The target was a DUF1987 domain-containing protein from a Bacteroidota bacterium.

Target sequence: MEKAIYFDATEDTPKVVLDKEKMKFEISGRSLPEDAEKFYETALNWMRNYANEPSSFTDFNINLEYFNSGSVKQVLKILITLEKVVKNGGKVSITWFYNQDDELMEIKGQEIKSILKIPFHLKIIE

Starting nanobody, numbered sequentially along the chain: QVQLVESGGGVVQTGDSLMLSCTVSGHTRGVRSFGWFRQTPRKQREFVAAILRIIELPIYGNSVKGRFTVSRDNAKNMVYLRMNSLKPEDTAVYFCAVAGPGGKGVYKSEEYDYWGQGTQVTVSS

Modelled complex:
Amino acid sequence: MEKAIYFDATEDTPKVVLDKEKMKFEISGRSLPEDAEKFYETALNWMRNYANEPSSFTDFNINLEYFNSGSVKQVLKILITLEKVVKNGGKVSITWFYNQDDELMEIKGQEIKSILKIPFHLKIIE
Amino acid sequence: QVQLVESGGGVVQTGDSLMLSCTVSGHTRGVRSFGWFRQTPRKQREFVAAILRIIELPIYGNSVKGRFTVSRDNAKNMVYLRMNSLKPEDTAVYFCAVAGPGGKGVYKSEEYDYWGQGTQVTVSS
């Protein structure tokens, strides 16, 4: 059983919650780490291990106000582990939240949706 | 309308590098992906690489990952494919393509709305 991850948000790094027991999977806030690979390394490793023996349903929520190019790559790697969850018999859903007036974040969500092979839903925050 | 012109193809030796260029002109509003595909006789077009328009994330086919690099120069309206460590199996006609706003993915040729004429790459042993 893997220990849950609970990273608190900071001004420049997002909240990260990865908890199999409570079925909570979330990345939210602002993602501006100087070294995105290092910041996300623990979460990525956790997701890779989780995907080997996943829950029957994984609902992953992304609610980023901003993220830099390095973060895009790491967040995408995390979301790609969900394709392995599907291969191992789990059902998955990704929800990408964006503010009503943030057209750029909506477009980024659509672009990420276009490269993933799993259910991906864009949802407006009002 | 979007118009695409590839250049940079040629004959090279195994192990060589080559860079393909694609000039993209016309209206690119609504483009979601710039892709590279290749085709050998009697085979369907194979996905090689793509780069997303806004996120600018490169995506690679398994057979070229680690050897090829896709990039863009927005100021020049150019898309590039740098091909390193070329093998005879890389011999093909290479096509540049763009995917418009509709569609479900970036990996299949059916997702791409506009295509260049293709440029031949031949890798001899």

Every structure and every effect on binding described here came from computation rather than experiment.

The first mutant combined I54V in CDR2 with V106I in CDR3. The binder's I54 had rested against target residues I107, K108 and E111, with a backbone hydrogen bond to E111, while its V106 touched target I115 and made a backbone-to-backbone hydrogen bond with target S114. With these substitutions, the nanobody was predicted to bind more strongly. V54 kept the old contacts and added target L104, and I106 stayed on I115 but lost the bond to S114. Both positions remained hydrophobic, so a subtler fit may explain the gain, though neither substitution could be credited alone. This mutant became the template, the best design so far and the base for further changes.

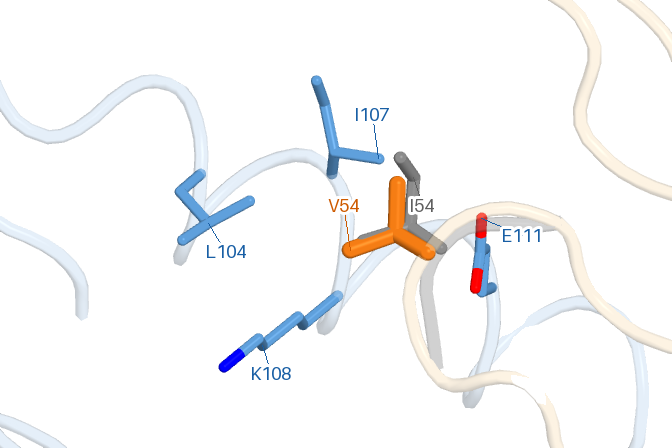
I54V beside target L104, I107, K108 and E111, with the old side chain in gray, the new one in orange and target residues in blue. Dashes in these pictures mark polar contacts in a single prediction; the description keeps to bonds found in a majority of the models.

Next came L52Y and R53Y, both in CDR2. L52 had leaned on target E111 and I115, and R53 only grazed target I107 and E111. Predicted binding strength was far lower than for the template. The model found no reliable placement for the nanobody, so there were no new contacts to read. Neighboring aromatic rings may have been too bulky here, and the pair was dropped.

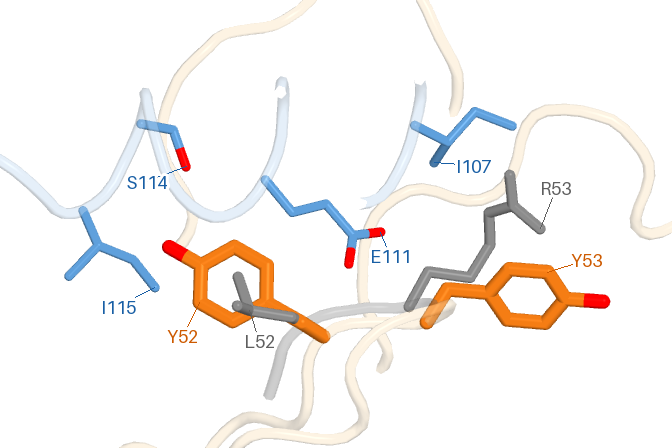
L52Y and R53Y near target I107, E111, S114 and I115.

L52Y was then tried alone, again replacing the leucine that lay against target E111 and I115. The computed outcome was a less stable complex. The tyrosine kept both contacts and added a hydrogen bond to target S114, and binder I55 gained contact with E111. However, binder Y107 lost its packing on I115 and its hydrogen bond to that residue's backbone. The larger ring may have displaced CDR3, costing more than the new bond was worth. Leucine stayed.

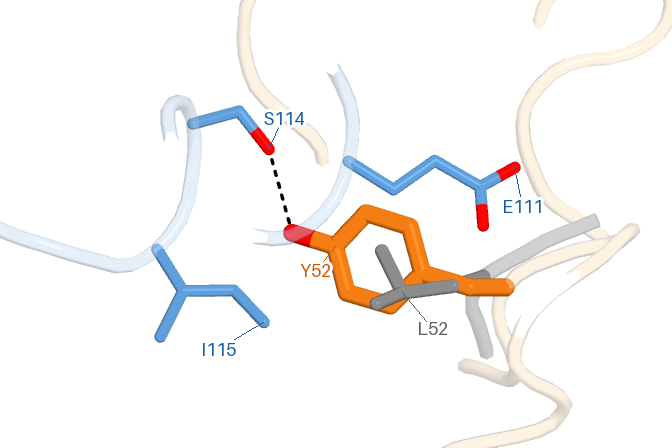
L52Y with target E111, S114 and I115.

I106N put a polar amide in place of the CDR3 isoleucine that touched target I115. The modelled interface bound worse. N106 formed a hydrogen bond with target S114 but no longer packed on I115. Binder Y107 also lost its hold on I115, and binder I55 came away from target I112. A hydrophobic side chain at 106 probably helped seat the loop on I115, and the template kept its isoleucine.

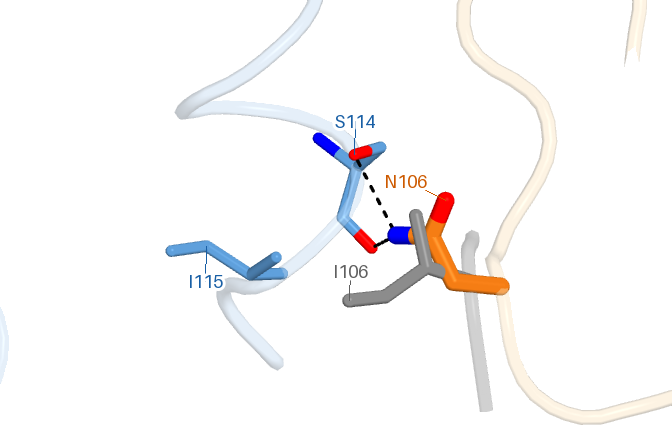
I106N with target S114 and I115.

R53V shortened the CDR2 arginine that had only brushed target I107 and E111. When it was introduced into the template, predicted binding improved. V53 made a backbone hydrogen bond to E111. Binder I55 gained contact with E111 while losing target I112, and binder I106 now packed on target S114. Because the new bond came from the backbone, valine probably helped by shaping the loop, as a β-branched residue restricts backbone motion. R53V was carried forward.

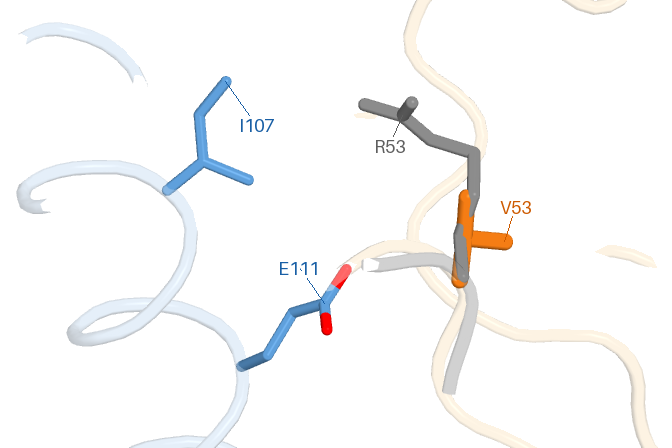
R53V near target I107 and E111.

Y107R replaced the CDR3 tyrosine that lay against target I115 and K117 and hydrogen-bonded to the backbone of I115. Carrying it, the binder formed a much weaker predicted interaction than the template did. Arginine preserved the hydrogen bond but none of the packing, and neighboring I106 lost both its contact and its backbone bond with target S114. The ring's broad nonpolar face seemed to matter, and a positive charge near K117 may have added to the cost. Tyrosine was retained.

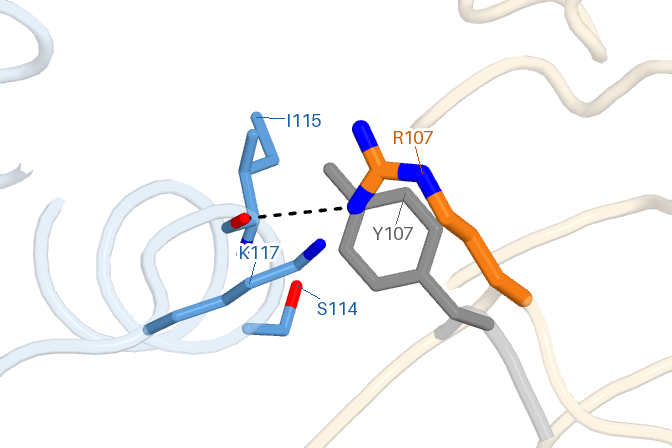
Y107R with target S114, I115 and K117.

Another mutant paired Y107R with L52P, changing both the tyrosine on target I115 and K117 and the leucine on target E111 and I115. Edited this way, the nanobody was expected to bind far less strongly. No trustworthy bound structure emerged. Proline could have distorted CDR2, but Y107R had been very costly by itself, so the proline's share was unknown. Neither was kept.

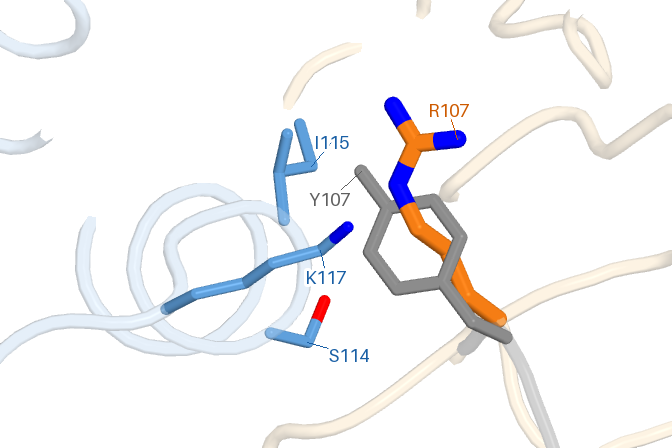
Y107R near target S114, I115 and K117, laid over the earlier design's pose.

L52I and I55Y were made together in CDR2. L52 had touched target E111 and I115, while I55 sat against target V72, K108 and E111 and made a backbone hydrogen bond to E111. Computed binding strength fell far below the template's, and the nanobody's position became uncertain. Tyrosine may have been too large for the space at 55, or isoleucine's earlier branch may have fitted poorly at 52. The template was unchanged.

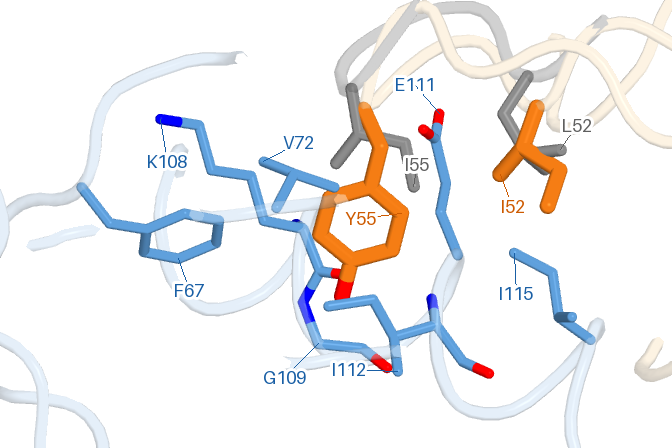
I55Y and L52I among target residues including V72, K108, E111 and I115, laid over the earlier design's pose.

G102L and D113H altered CDR3 positions that had no consistent contact with the target. In the model, the pair stabilized the complex. L102 packed against target E111 and S114, and R32 in the binder's CDR1 gained contact with target I107, while H113 made no lasting contact. Leucine plausibly covered helix surface that glycine could not reach, although removing the aspartate's charge might also have helped. Both substitutions entered the template.

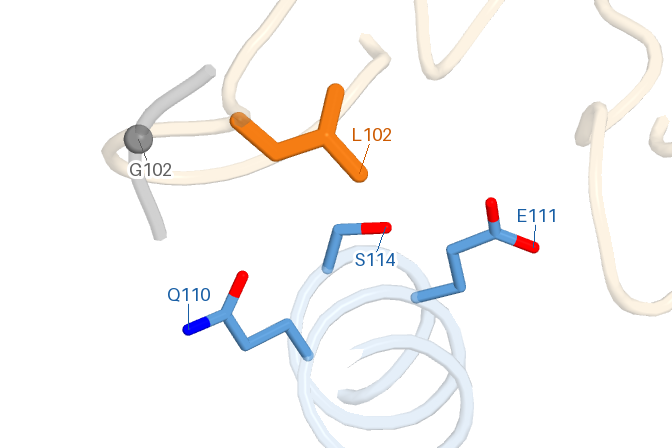
G102L with target Q110, E111 and S114.

L57I exchanged the CDR2 leucine, then touching target K73 and L76, for its isomer. The interface was predicted to bind better. I57 kept K73 and traded L76 for target V72, which binder I55 also touched. With size and hydrophobicity essentially unchanged, the gain probably came from shape, the branch nearer the backbone fitting well against V72. This mutant became the template.

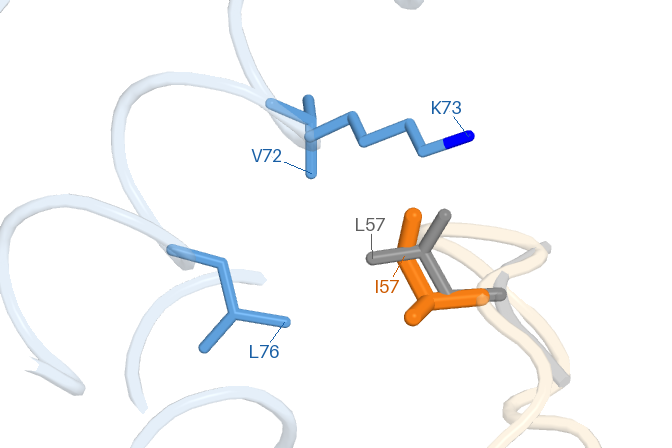
L57I with target V72, K73 and L76.

I55D placed an acidic residue where the binder's isoleucine had packed on target V72, K108 and E111, its backbone bonded to E111. Once it was introduced, predicted binding declined sharply. The model could not settle on a bound arrangement. Although K108 offered a possible charge partner, aspartate would have removed a hydrophobic contact and put a negative charge beside E111, which may have outweighed any attraction. Isoleucine stayed.

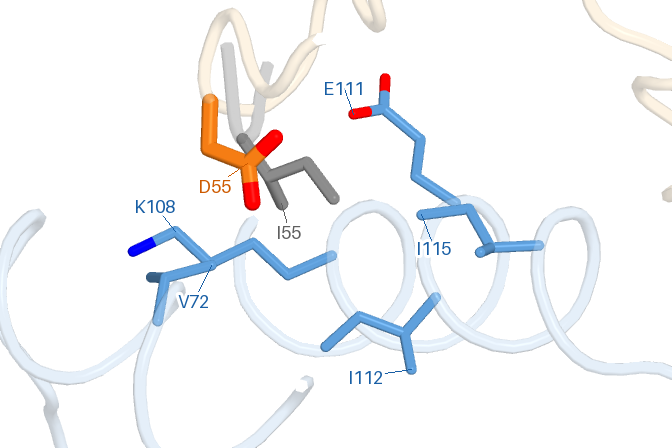
I55D near target V72, K108, E111, I112 and I115, laid over the earlier design's pose.

L52G and Y107V shrank the binder's leucine on target E111 and I115 and its tyrosine on target I115 and K117. Carrying both, the binder had a far weaker computed interaction than the template, with no dependable docking position. Glycine has no side chain, and valine lacks tyrosine's reach and hydroxyl, so together they probably left much of I115 uncovered. Both were discarded.

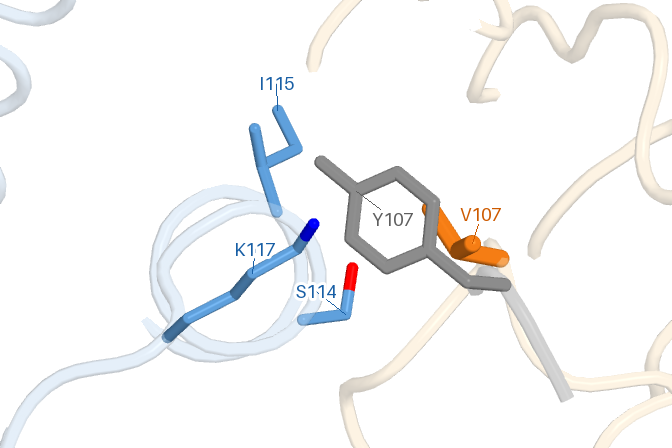
Y107V near target S114, I115 and K117, laid over the earlier design's pose.

L52Y returned alongside I57F, putting rings where binder L52 had met target E111 and I115 and binder I57 had met target V72 and K73. With these changes, the nanobody was predicted to bind much less strongly. Its placement was too uncertain to interpret. L52Y alone had caused a smaller loss on an earlier template, so phenylalanine may have added crowding, but it was never tested separately. The template stood.

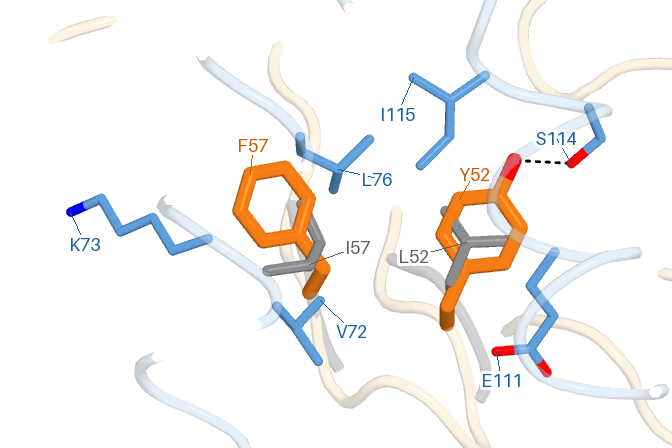
L52Y and I57F with target V72, K73, L76, E111, S114 and I115.

V54N and I55K made adjacent CDR2 residues polar. Both had packed on target K108 and E111 and bonded to E111 through their backbones, with V54 also touching target I107 and I55 touching target V72. Modelled binding strength was far lower than for the template, and no convincing complex formed. Losing hydrophobic cover was a likely cause, and the new lysine may also have been repelled by K108. The pair was not adopted.

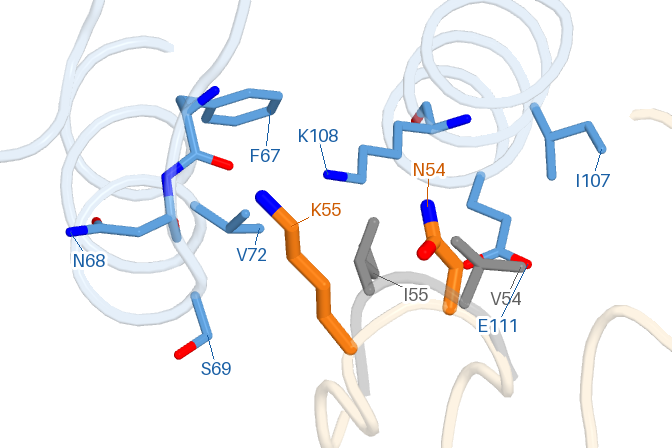
I55K and V54N among target residues including V72, I107, K108 and E111, laid over the earlier design's pose.

V54L and G105L added a leucine to each of CDR2 and CDR3. V54 had touched target I107, K108 and E111, and G105 had scarcely reached target S114. The predicted outcome was a destabilized complex. L54 gained target L104 and kept the backbone bond to E111, but stopped packing on that residue, while L105 lay against S114. Binder R32 formed a salt bridge with E111, and binder L102 packed on it too. Yet binder Y107 lost its packing and hydrogen bond at target I115, as it had with L52Y and I106N. That loss may have outweighed the additions, though either leucine could have caused it. Neither was carried forward.

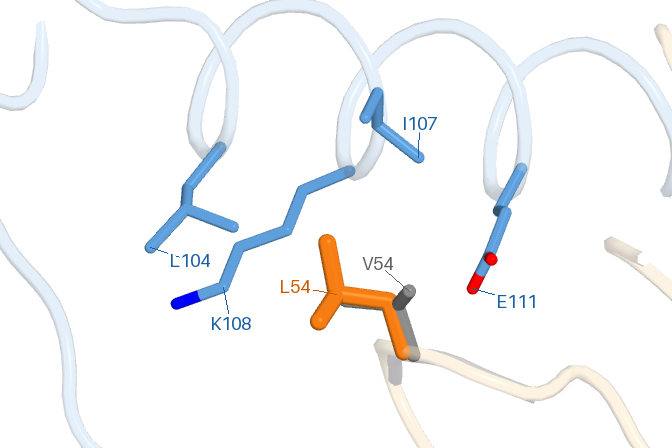
V54L with target L104, I107, K108 and E111.

I57D swapped the CDR2 isoleucine on target V72 and K73 for aspartate. The interface was computed to bind far worse, and the nanobody had no well-defined position. The nearby lysine evidently did not make this a good site for an acid. Leucine and isoleucine had probably been using the nonpolar surface there, including the lysine's hydrocarbon stem. I57 remained.

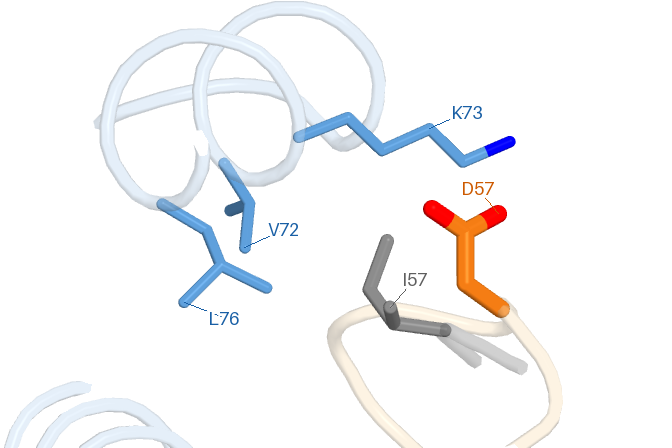
I57D with target V72, K73 and L76.

L52H put an imidazole ring in place of the binder's leucine on target E111 and I115. With it in the template, predicted binding dropped steeply. No credible pose was available to explain why, but a flat, polar ring may have been a poor match for I115. The substitution was dropped.

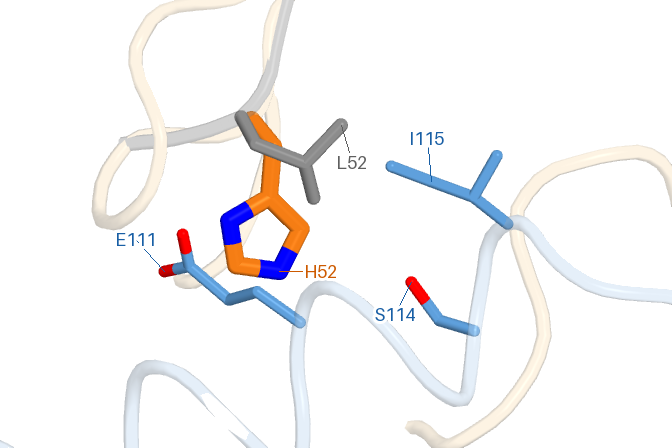
L52H near target E111, S114 and I115, laid over the earlier design's pose.

L52N replaced the same leucine, still against target E111 and I115, with an amide of similar shape. This binder's predicted interaction was much weaker than the template's, again without a reliable structure. Since asparagine branches like leucine but is polar, the result suggested that position 52 needed hydrophobicity as well as the appropriate size. Leucine was kept.

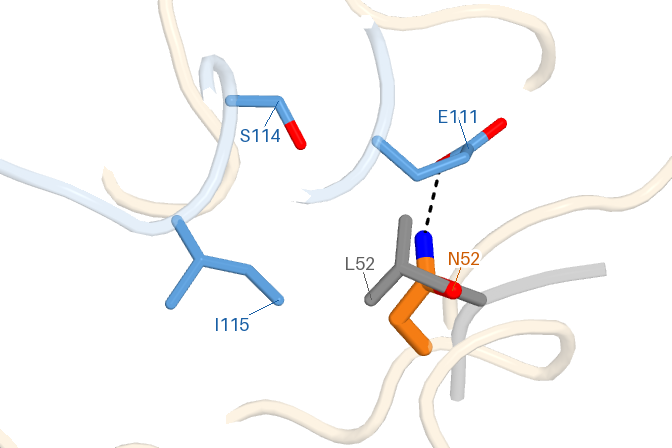
L52N with target E111, S114 and I115.

The best design overall was the template reached with L57I, which carried R53V, I54V, L57I, G102L, V106I and D113H. It was predicted to bind far better than the starting nanobody, with a confidently modelled interface.

Final sequence: QVQLVESGGGVVQTGDSLMLSCTVSGHTRGVRSFGWFRQTPRKQREFVAAILVVIEIPIYGNSVKGRFTVSRDNAKNMVYLRMNSLKPEDTAVYFCAVAGPLGKGIYKSEEYHYWGQGTQVTVSS

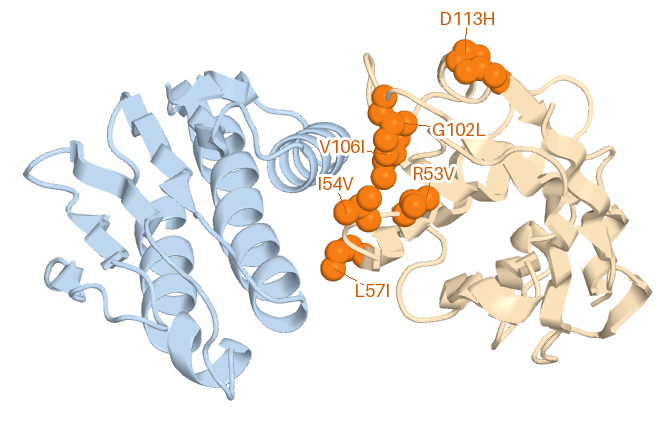
The whole final complex, with the target in pale blue, the binder in pale orange and side chains that differ from the start as orange spheres.

The predictions favored a binder that covered the target's helical surface from I107 to I115, along with V72 and K73, using mostly nonpolar side chains. In CDR2, that meant leucine at 52, valine at 53 and 54, and isoleucine at 55 and 57, with the backbones of 54 and 55 hydrogen-bonding to target E111. Target I115 was a focal point, surrounded by binder L52, I59, I106 and Y107. In CDR3, the models favored a hydrophobic residue at 106 and tyrosine at 107, both to pack and to bond to the target's backbone. Leucine at 102, tested only with D113H, extended the contact along target S114, and R32 in CDR1 rested on target I107 and E111.

The predictions disfavored polar or charged replacements at binder positions 52, 55, 57, 106 and 107, even beside target lysines, and every mutant that put a ring into CDR2 fared worse. New hydrogen bonds or salt bridges did not compensate when Y107 lost its grip on target I115.